The target is a cyclophilin-like domain-containing protein from Paenibacillus, or possibly one domain of it. Its site consists of an exposed strand edge, a neighboring helix and nearby strands and loops.

Target sequence: MDRTLLTLIIDATGKKTDIELPNTIPLHELLEPMLKGLNEGMALTFQASNYRYYLSSDGSEWNSMDLQQSLEDVKAMDGSYLRIEQVNSFSTI

Starting minibinder, 75 residues: SLRFELVSVERPSPDDPRIIRARAIAEDGTPLPEIHQVLVRGEIIRIVDRKDDDPPRSPFNFELARAAREWLAAQ

In silico complex, binder last:
């Protein structure tokens, strides 16, 4: 199967939603369409560098996911969790 | 496999996702009353009404996503 069903977790709101997406496409190509229309917590200014991305098969052990990797690259199974964590930037130097 | 009855498909504007509403069909062929919403934007299908107590690997949501893909492909 070339698609994976995930539970997406938005840390800013604590909301969970199930999404199905292509598993052969790098994550960075999926972010905007995946997050568009999620206005709570993610309706703010979206920039991929403002977030970290974590994958888990069981919801307890989390591994960071590189934006250049696809779900197939990281062997994400149906029912995996993808967590999006906002990283607050402090002032630059 | 689980079967679904299509209730509606709408796209409020070209920039909006398609909104698919469907009912599950029980094994005896009776449509169940709960309406499930699915949003489709390009290659991405989002199940709107995930409940917090749904299991992490939900066969129901997998089959609902498959049904949505089949309906859109038939359009």
């Amino acid at each position: 199967m070339d698609r994976t069903l995930l539970t997406l977790i938005i840390d800013a709101t604590g909301k969970k939603t199930d999404i199905e997406l292509p598993n052969t496409i790098p994550l960075h190509e999926l972010l905007e369409p995946m997050l568009k229309g999620l206005n709570e917590g993610m309706a703010l200014t979206f920039q991929a560098s403002n977030y970290r991305y974590y994958l888990s098969s069981d919801g307890s052990e989390w591994n960071s996911m590189d934006l250049q990797q696809s779900l197939e690259d990281v062997k994400a199974m149906d029912g995996s969790y993808l967590r999006i964590e906002q990283v607050n930037s402090f002032s630059t130097i | 496999s689980l079967r679904f009855e299509l209730v509606s498909v709408e796209r409020p504007s070209p920039d909006d996702p398609r909104i698919i509403r469907a009912r599950a069909i029980a094994e005896d062929g009776t449509p169940l009353p709960e309406i499930h919403q699915v949003l489709v934007r390009g290659e991405i299908i989002r199940i709107v009404d995930r409940k917090d107590d749904d299991p992490p690997r939900s066969p129901f949501n997998f089959e609902l996503a498959r049904a949505a893909r089949e309906w859109l492909a038939a359009q």

At the start, binder Ile45 and Ile47 pair backbone to backbone with target Glu20 and Asp18, while binder Ile44 rests against target Pro33 and Met34. Binder Glu43, Arg50 and Arg69 form salt bridges with target Arg3, Asp18 and Glu20, respectively.

All structures and binding effects here are computed, not measured. Each mutant edits the binder and is compared with the baseline, the best design so far.

## Mutant 1

Q: What do Pro33Phe and Arg57Asp do?

A: Computed binding goes down sharply, and no reliable pose emerges. Binder Pro33 has no steady target contact in the baseline, but binder Arg57 hydrogen-bonds to the backbone of target Asp78. An aspartate may be repelled there, and replacing the proline may reshape its loop.

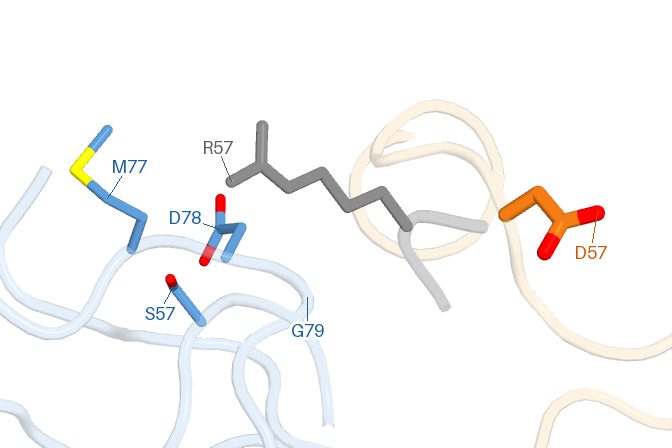
Arg57Asp on the baseline pose near target Asp78 and Gly79, with the old side chain gray, the new one orange and target residues blue. Each close-up shows one of several predicted models, with close polar atoms joined by dashes; the text goes by what most predictions agree on, which may be fewer bonds.

## Mutant 2

Q: How do Ile44Arg, Arg46Tyr, Arg57Phe and Asn61Pro fare together?

A: They are predicted to be very damaging. The pose is uncertain, and several causes are plausible: Ile44Arg brings charge to the nonpolar target Pro33 and Met34, while Asn61Pro puts proline in a helix and removes a hydrogen-bonding partner of target Asp18.

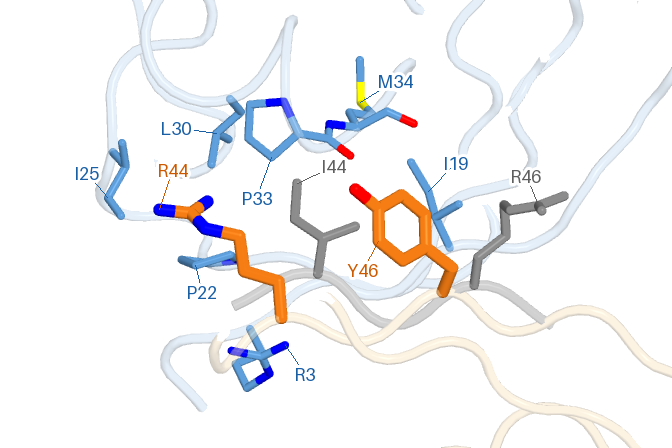
Ile44Arg and Arg46Tyr on the baseline pose, with target Ile19, Pro33 and Met34.

## Mutant 3

Q: What follows from Ile44Leu and Arg50Ile?

A: Computed binding goes down. Binder Leu44 keeps target Pro33 and Met34 and adds target Ile19 and Leu21. Binder position 50, however, loses every steady contact, including the salt bridge to target Asp18, which probably outweighs the extra packing.

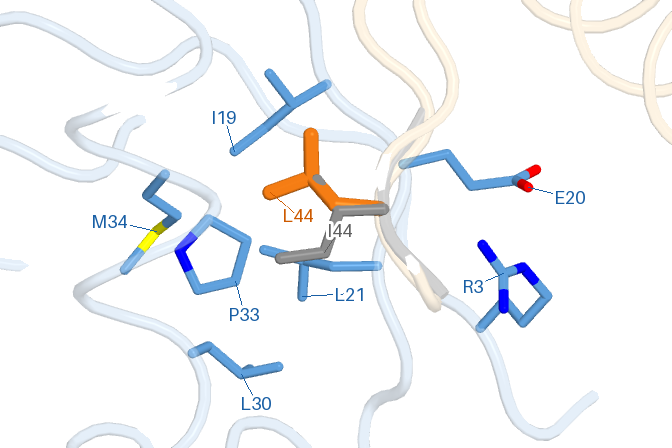
Ile44Leu among target Ile19, Leu21, Pro33 and Met34.

## Mutant 4

Q: How does the complex respond to Ile45Thr and Ala65Glu?

A: The pair is predicted to destabilize it severely, leaving no dependable pose. Both original residues contact target Glu20, one through its backbone and one by packing. A glutamate at binder position 65 would likely put two negative charges side by side.

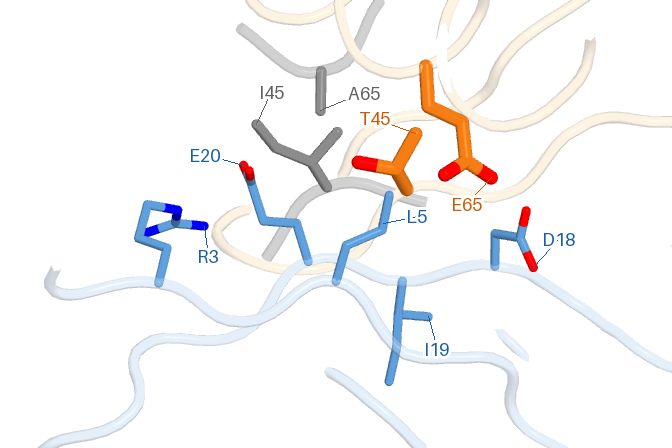
Ile45Thr and Ala65Glu with target Arg3, Asp18 and Glu20.

## Mutant 5

Q: What happens with Ile44Pro and Arg57Asp?

A: Computed binding falls steeply, and the binder cannot be placed with confidence. Proline lacks a backbone NH and may distort the strand that pairs with the target. Arg57Asp again sets an acid near target Asp78, so either edit could be responsible.

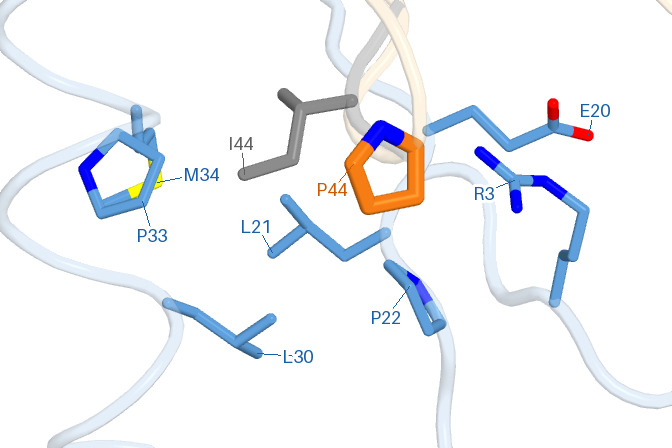
Ile44Pro near target Leu21, Pro33 and Met34.

## Mutant 6

Q: What is the effect of Arg41Trp and Ile47Ser?

A: They are predicted to be damaging. Binder Arg41 lies against target Pro33 and Lys36, whereas tryptophan only grazes target Pro33 and Gly37. Binder Ser47 keeps the backbone hydrogen bonds but loses the packing against target Asp18, suggesting that side-chain coverage matters alongside strand pairing.

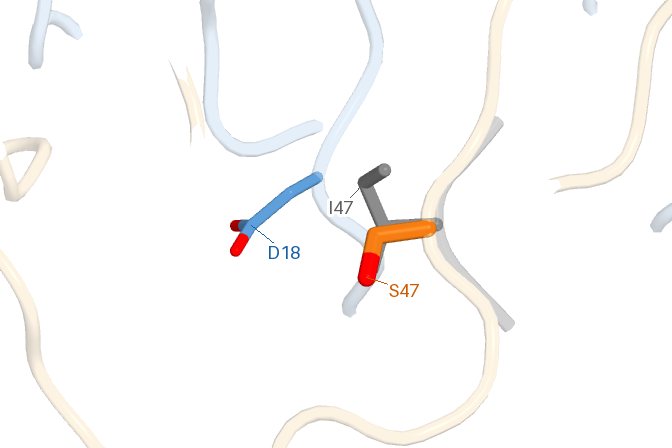
Ile47Ser beside target Asp18.

## Mutant 7

Q: Where do Phe62Trp and Ala65Lys lead?

A: Computed binding drops far below the baseline, with no trustworthy pose. Binder Phe62 ordinarily sits against target Leu5 and Asp78, and binder Ala65 against target Glu20. Although lysine would complement that glutamate's charge, the two larger side chains may crowd this face of the helix.

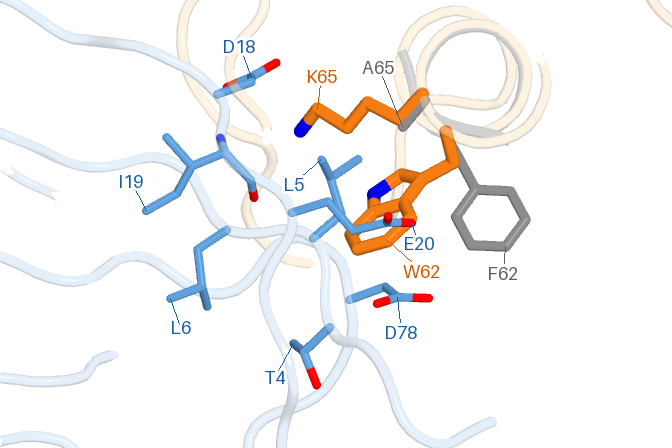
Phe62Trp and Ala65Lys on the baseline pose, with target Leu5, Glu20 and Asp78.

## Mutant 8

Q: What do Arg46Glu and Arg69Asp do?

A: They are predicted to be advantageous, and this mutant becomes the baseline. Binder position 69 sits between opposite charges: aspartate now bridges to target Arg3, but lies near the like-charged target Glu20. Binder Glu46 keeps target Ile19 while losing target Thr17 and Leu38. New packing elsewhere, including binder Arg66 on target Leu5, may help, but the contacts do not clearly explain the gain.

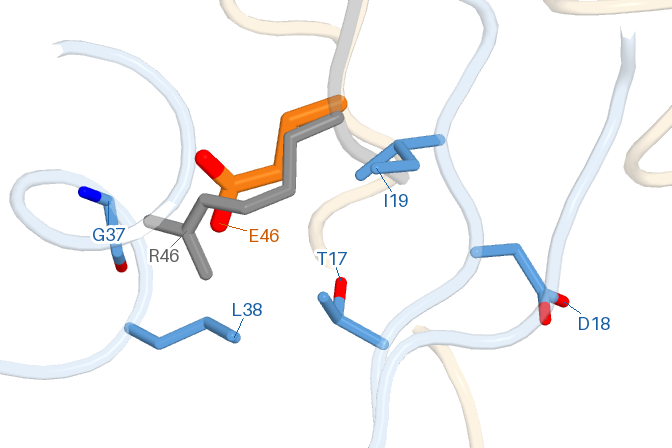
Arg46Glu with target Thr17, Ile19 and Leu38.

## Mutant 9

Q: How do Glu43Leu and Glu46Ile fare?

A: Together they are predicted to destabilize the complex. Binder Ile46 gains packing against target Gly37 and Leu38, but binder Leu43 gives up the salt bridge to target Arg3, keeping the backbone hydrogen bond. Binder Arg66 also loses its bridge to target Asp78. The lost charge pairs probably cost more than the packing returns.

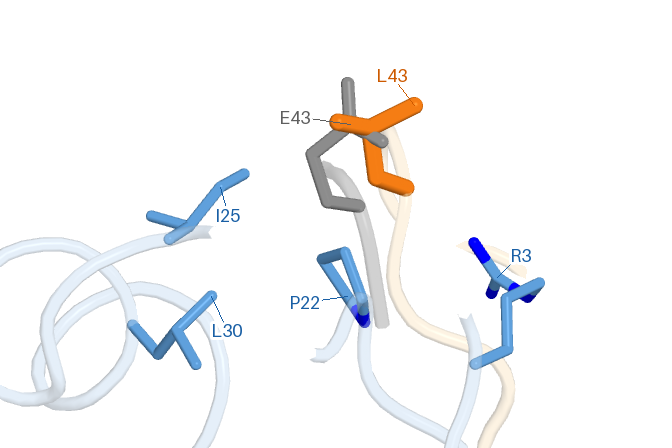
Glu43Leu near target Arg3 and Pro22.

## Mutant 10

Q: What comes of Ile45Gly and Arg57Lys?

A: The result is predicted to be highly damaging, with no settled pose. Binder Ile45 both pairs with and leans on target Glu20, and glycine would remove the side chain and probably loosen the strand. Arg57Lys, beside target Gly79, looks milder but is not tested alone.

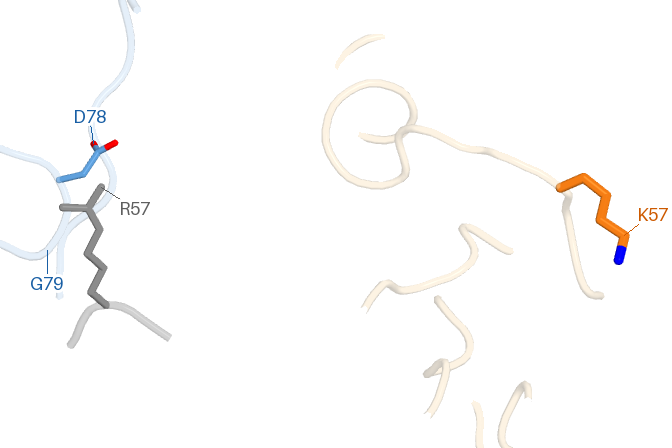
Arg57Lys on the baseline pose, beside target Asp78 and Gly79.

## Mutant 11

Q: What happens with Glu46Ile and Pro56Ala?

A: Computed binding goes up, and both edits enter the baseline. The binder strand slides by one residue: Ile46 now pairs with target Glu20, and binder Ile44 replaces Glu43 against target Arg3 and Pro22, without the salt bridge. Binder Ala56 loses proline's contacts with target Thr7 and Tyr81. Isoleucine's preference for strands may help, though the shift makes credit hard to assign.

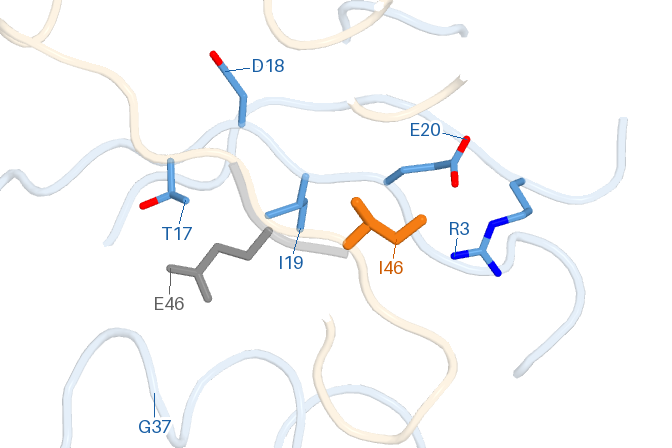
Glu46Ile with target Asp18, Ile19 and Glu20.

## Mutant 12

Q: How does the complex respond to Ile44Lys and Arg50Lys?

A: These edits are predicted to destabilize it greatly, and the pose becomes uncertain. In the shifted baseline, binder Ile44 contacts target Arg3 and Pro22, so lysine could meet repulsion. Binder Lys50 retains a positive charge but may not reproduce arginine's bridge to target Asp18.

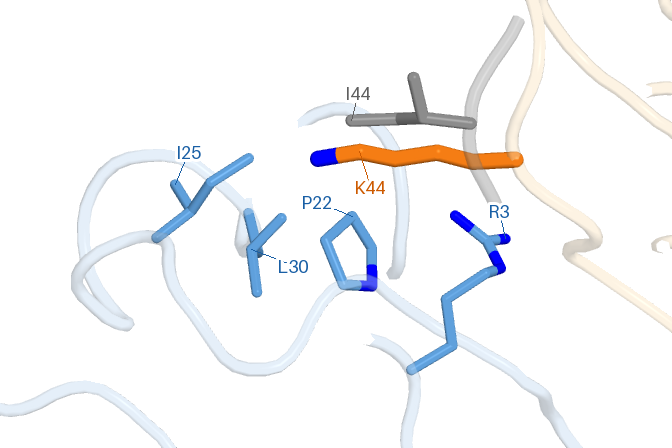
Ile44Lys on the baseline pose, near target Arg3 and Pro22.

## Mutant 13

Q: What follows from Ile44Leu, Ile45Thr, Phe62Gln and Asp69Tyr?

A: Computed binding goes far down, and no convincing pose remains. Polar side chains replace binder Ile45, which covers target Pro33 and Met34, and binder Phe62, which covers target Leu5 and Leu6. Tyrosine also cannot keep the salt bridge to target Arg3. Any of these may contribute.

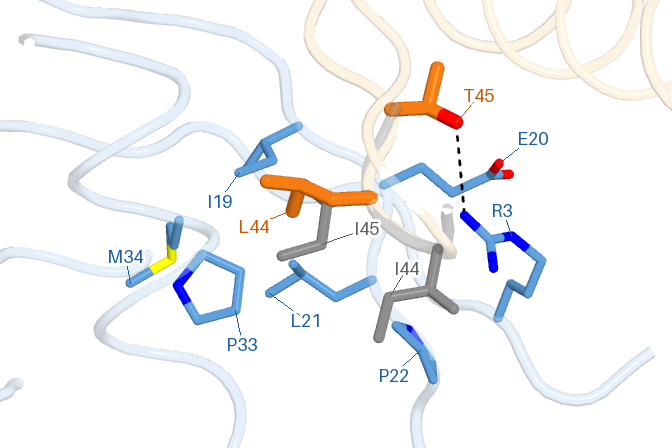
Ile44Leu and Ile45Thr with target Pro22, Pro33 and Met34.

## Mutant 14

Q: What is the effect of His36Ala, Arg57Asn, Phe62Ile and Asp69Arg?

A: They are predicted to stabilize the complex, and all four join the baseline. The strand slides back, restoring the salt bridge from binder Glu43 to target Arg3. Binder Asn57 hydrogen-bonds to the backbone of target Asp78, where the outgoing arginine has no steady contact, and binder Arg69 bridges to target Glu20 instead of Arg3. Binder Ile62 only brushes target Leu5, and binder position 36 stays off the interface. The recovered polar contacts plausibly help, but no edit is isolated.

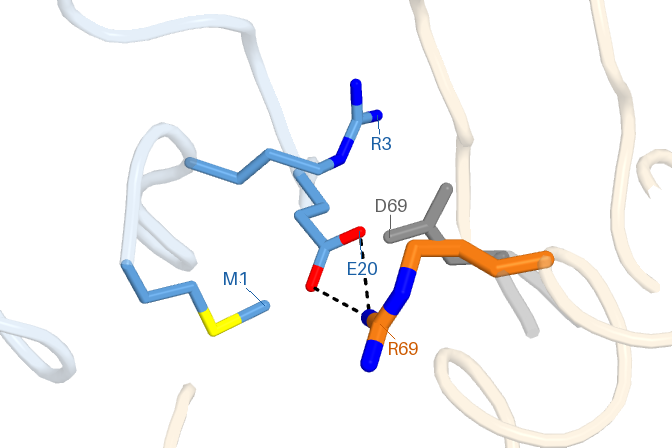
Asp69Arg with target Met1, Arg3 and Glu20.

## Mutant 15

Q: Where do Leu39Lys, Glu43Leu, Ile62Phe and Ala65Lys lead?

A: The set is predicted to be severely damaging and yields no reliable pose. Glu43Leu removes the charge that pairs with target Arg3. The other three positions touch the target only lightly in the baseline, though a lysine at binder position 65 may again be too bulky.

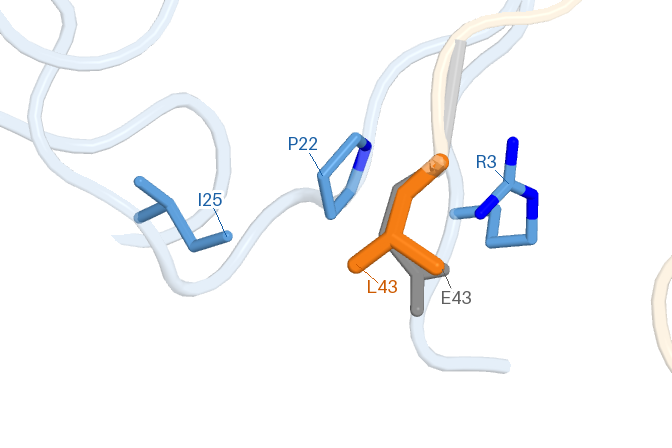
Glu43Leu beside target Arg3, Pro22 and Ile25.

## Mutant 16

Q: What do Glu43Gln, Ile45Gln, Arg50Gln and Arg69Asn do?

A: Computed binding goes down heavily. The backbone hydrogen bonds at binder positions 43 and 45 survive, and binder Asn69 hydrogen-bonds to target Glu20. Yet the salt bridges to target Arg3, Asp18 and Glu20 all vanish, suggesting that neutral amides are poor substitutes for these charges.

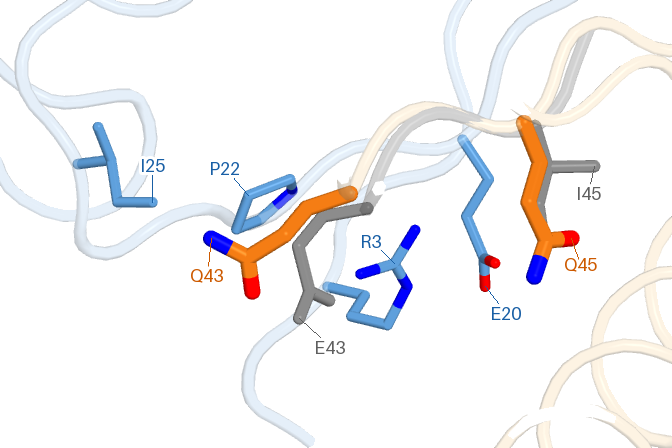
Glu43Gln and Ile45Gln with target Arg3, Glu20 and Pro22.

## Mutant 17

Q: How do Glu43Leu, Ile47Met, Pro55Leu and Ala56Arg fare?

A: They are predicted to destabilize the complex strongly. Binder Met47 preserves the strand pairing, but binder Leu43 loses the bridge to target Arg3. In the binder loop, Leu55 reaches target Asp18, while Arg56 meets target Tyr81 in place of alanine's contacts with target Leu5, Leu6 and Asp18. Both the missing bridge and the rearranged loop may matter.

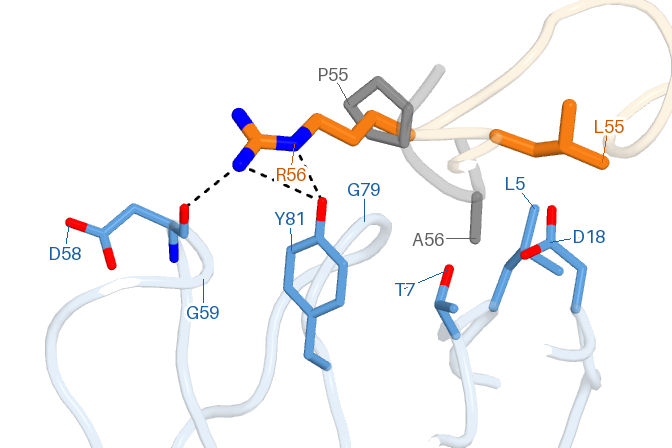
Ala56Arg and Pro55Leu near target Leu5, Asp18 and Tyr81.

## What this target wants

The best design is mutant 14, whose predicted binding is far better than the start's and whose interface is modelled with confidence. Its net edits are His36Ala, Arg46Ile, Pro56Ala, Arg57Asn and Phe62Ile.

Final sequence: SLRFELVSVERPSPDDPRIIRARAIAEDGTPLPEIAQVLVRGEIIIIVDRKDDDPANSPFNIELARAAREWLAAQ

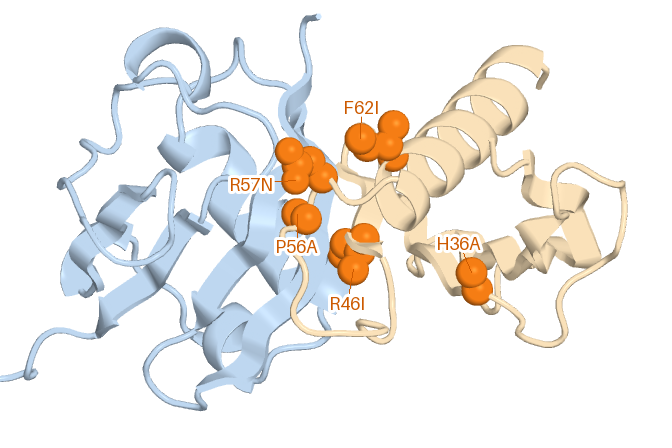
The final complex, with the target pale blue, the binder pale orange and side chains that differ from the start as orange spheres.

The predictions favor a nonpolar, strand-forming run at binder positions 44 to 47, here all isoleucine. Positions 45 and 47 pair with the backbone of target Glu20 and Asp18. Binder Ile44 covers target Leu21, Pro33 and Met34, and binder Ile46 covers target Ile19, Gly37 and Leu38.

Around that strand, they favor complementary charges: binder Glu43 for target Arg3, and binder Arg50 for target Asp18. Binder position 69 can form a bridge with either charge, and ends as arginine facing target Glu20. Compact residues complete the interface, with binder Ala56 against target Leu5 and Leu6, and binder Asn57 and Asn61 hydrogen-bonding to target Asp78 and Asp18.

Because the edits come in groups, the cautions are inferences. The predictions disfavor proline or positive charge at binder position 44, glycine or polar residues at 45, aspartate at 57, long charged side chains at 65, and removal of the charges at 43 and 50.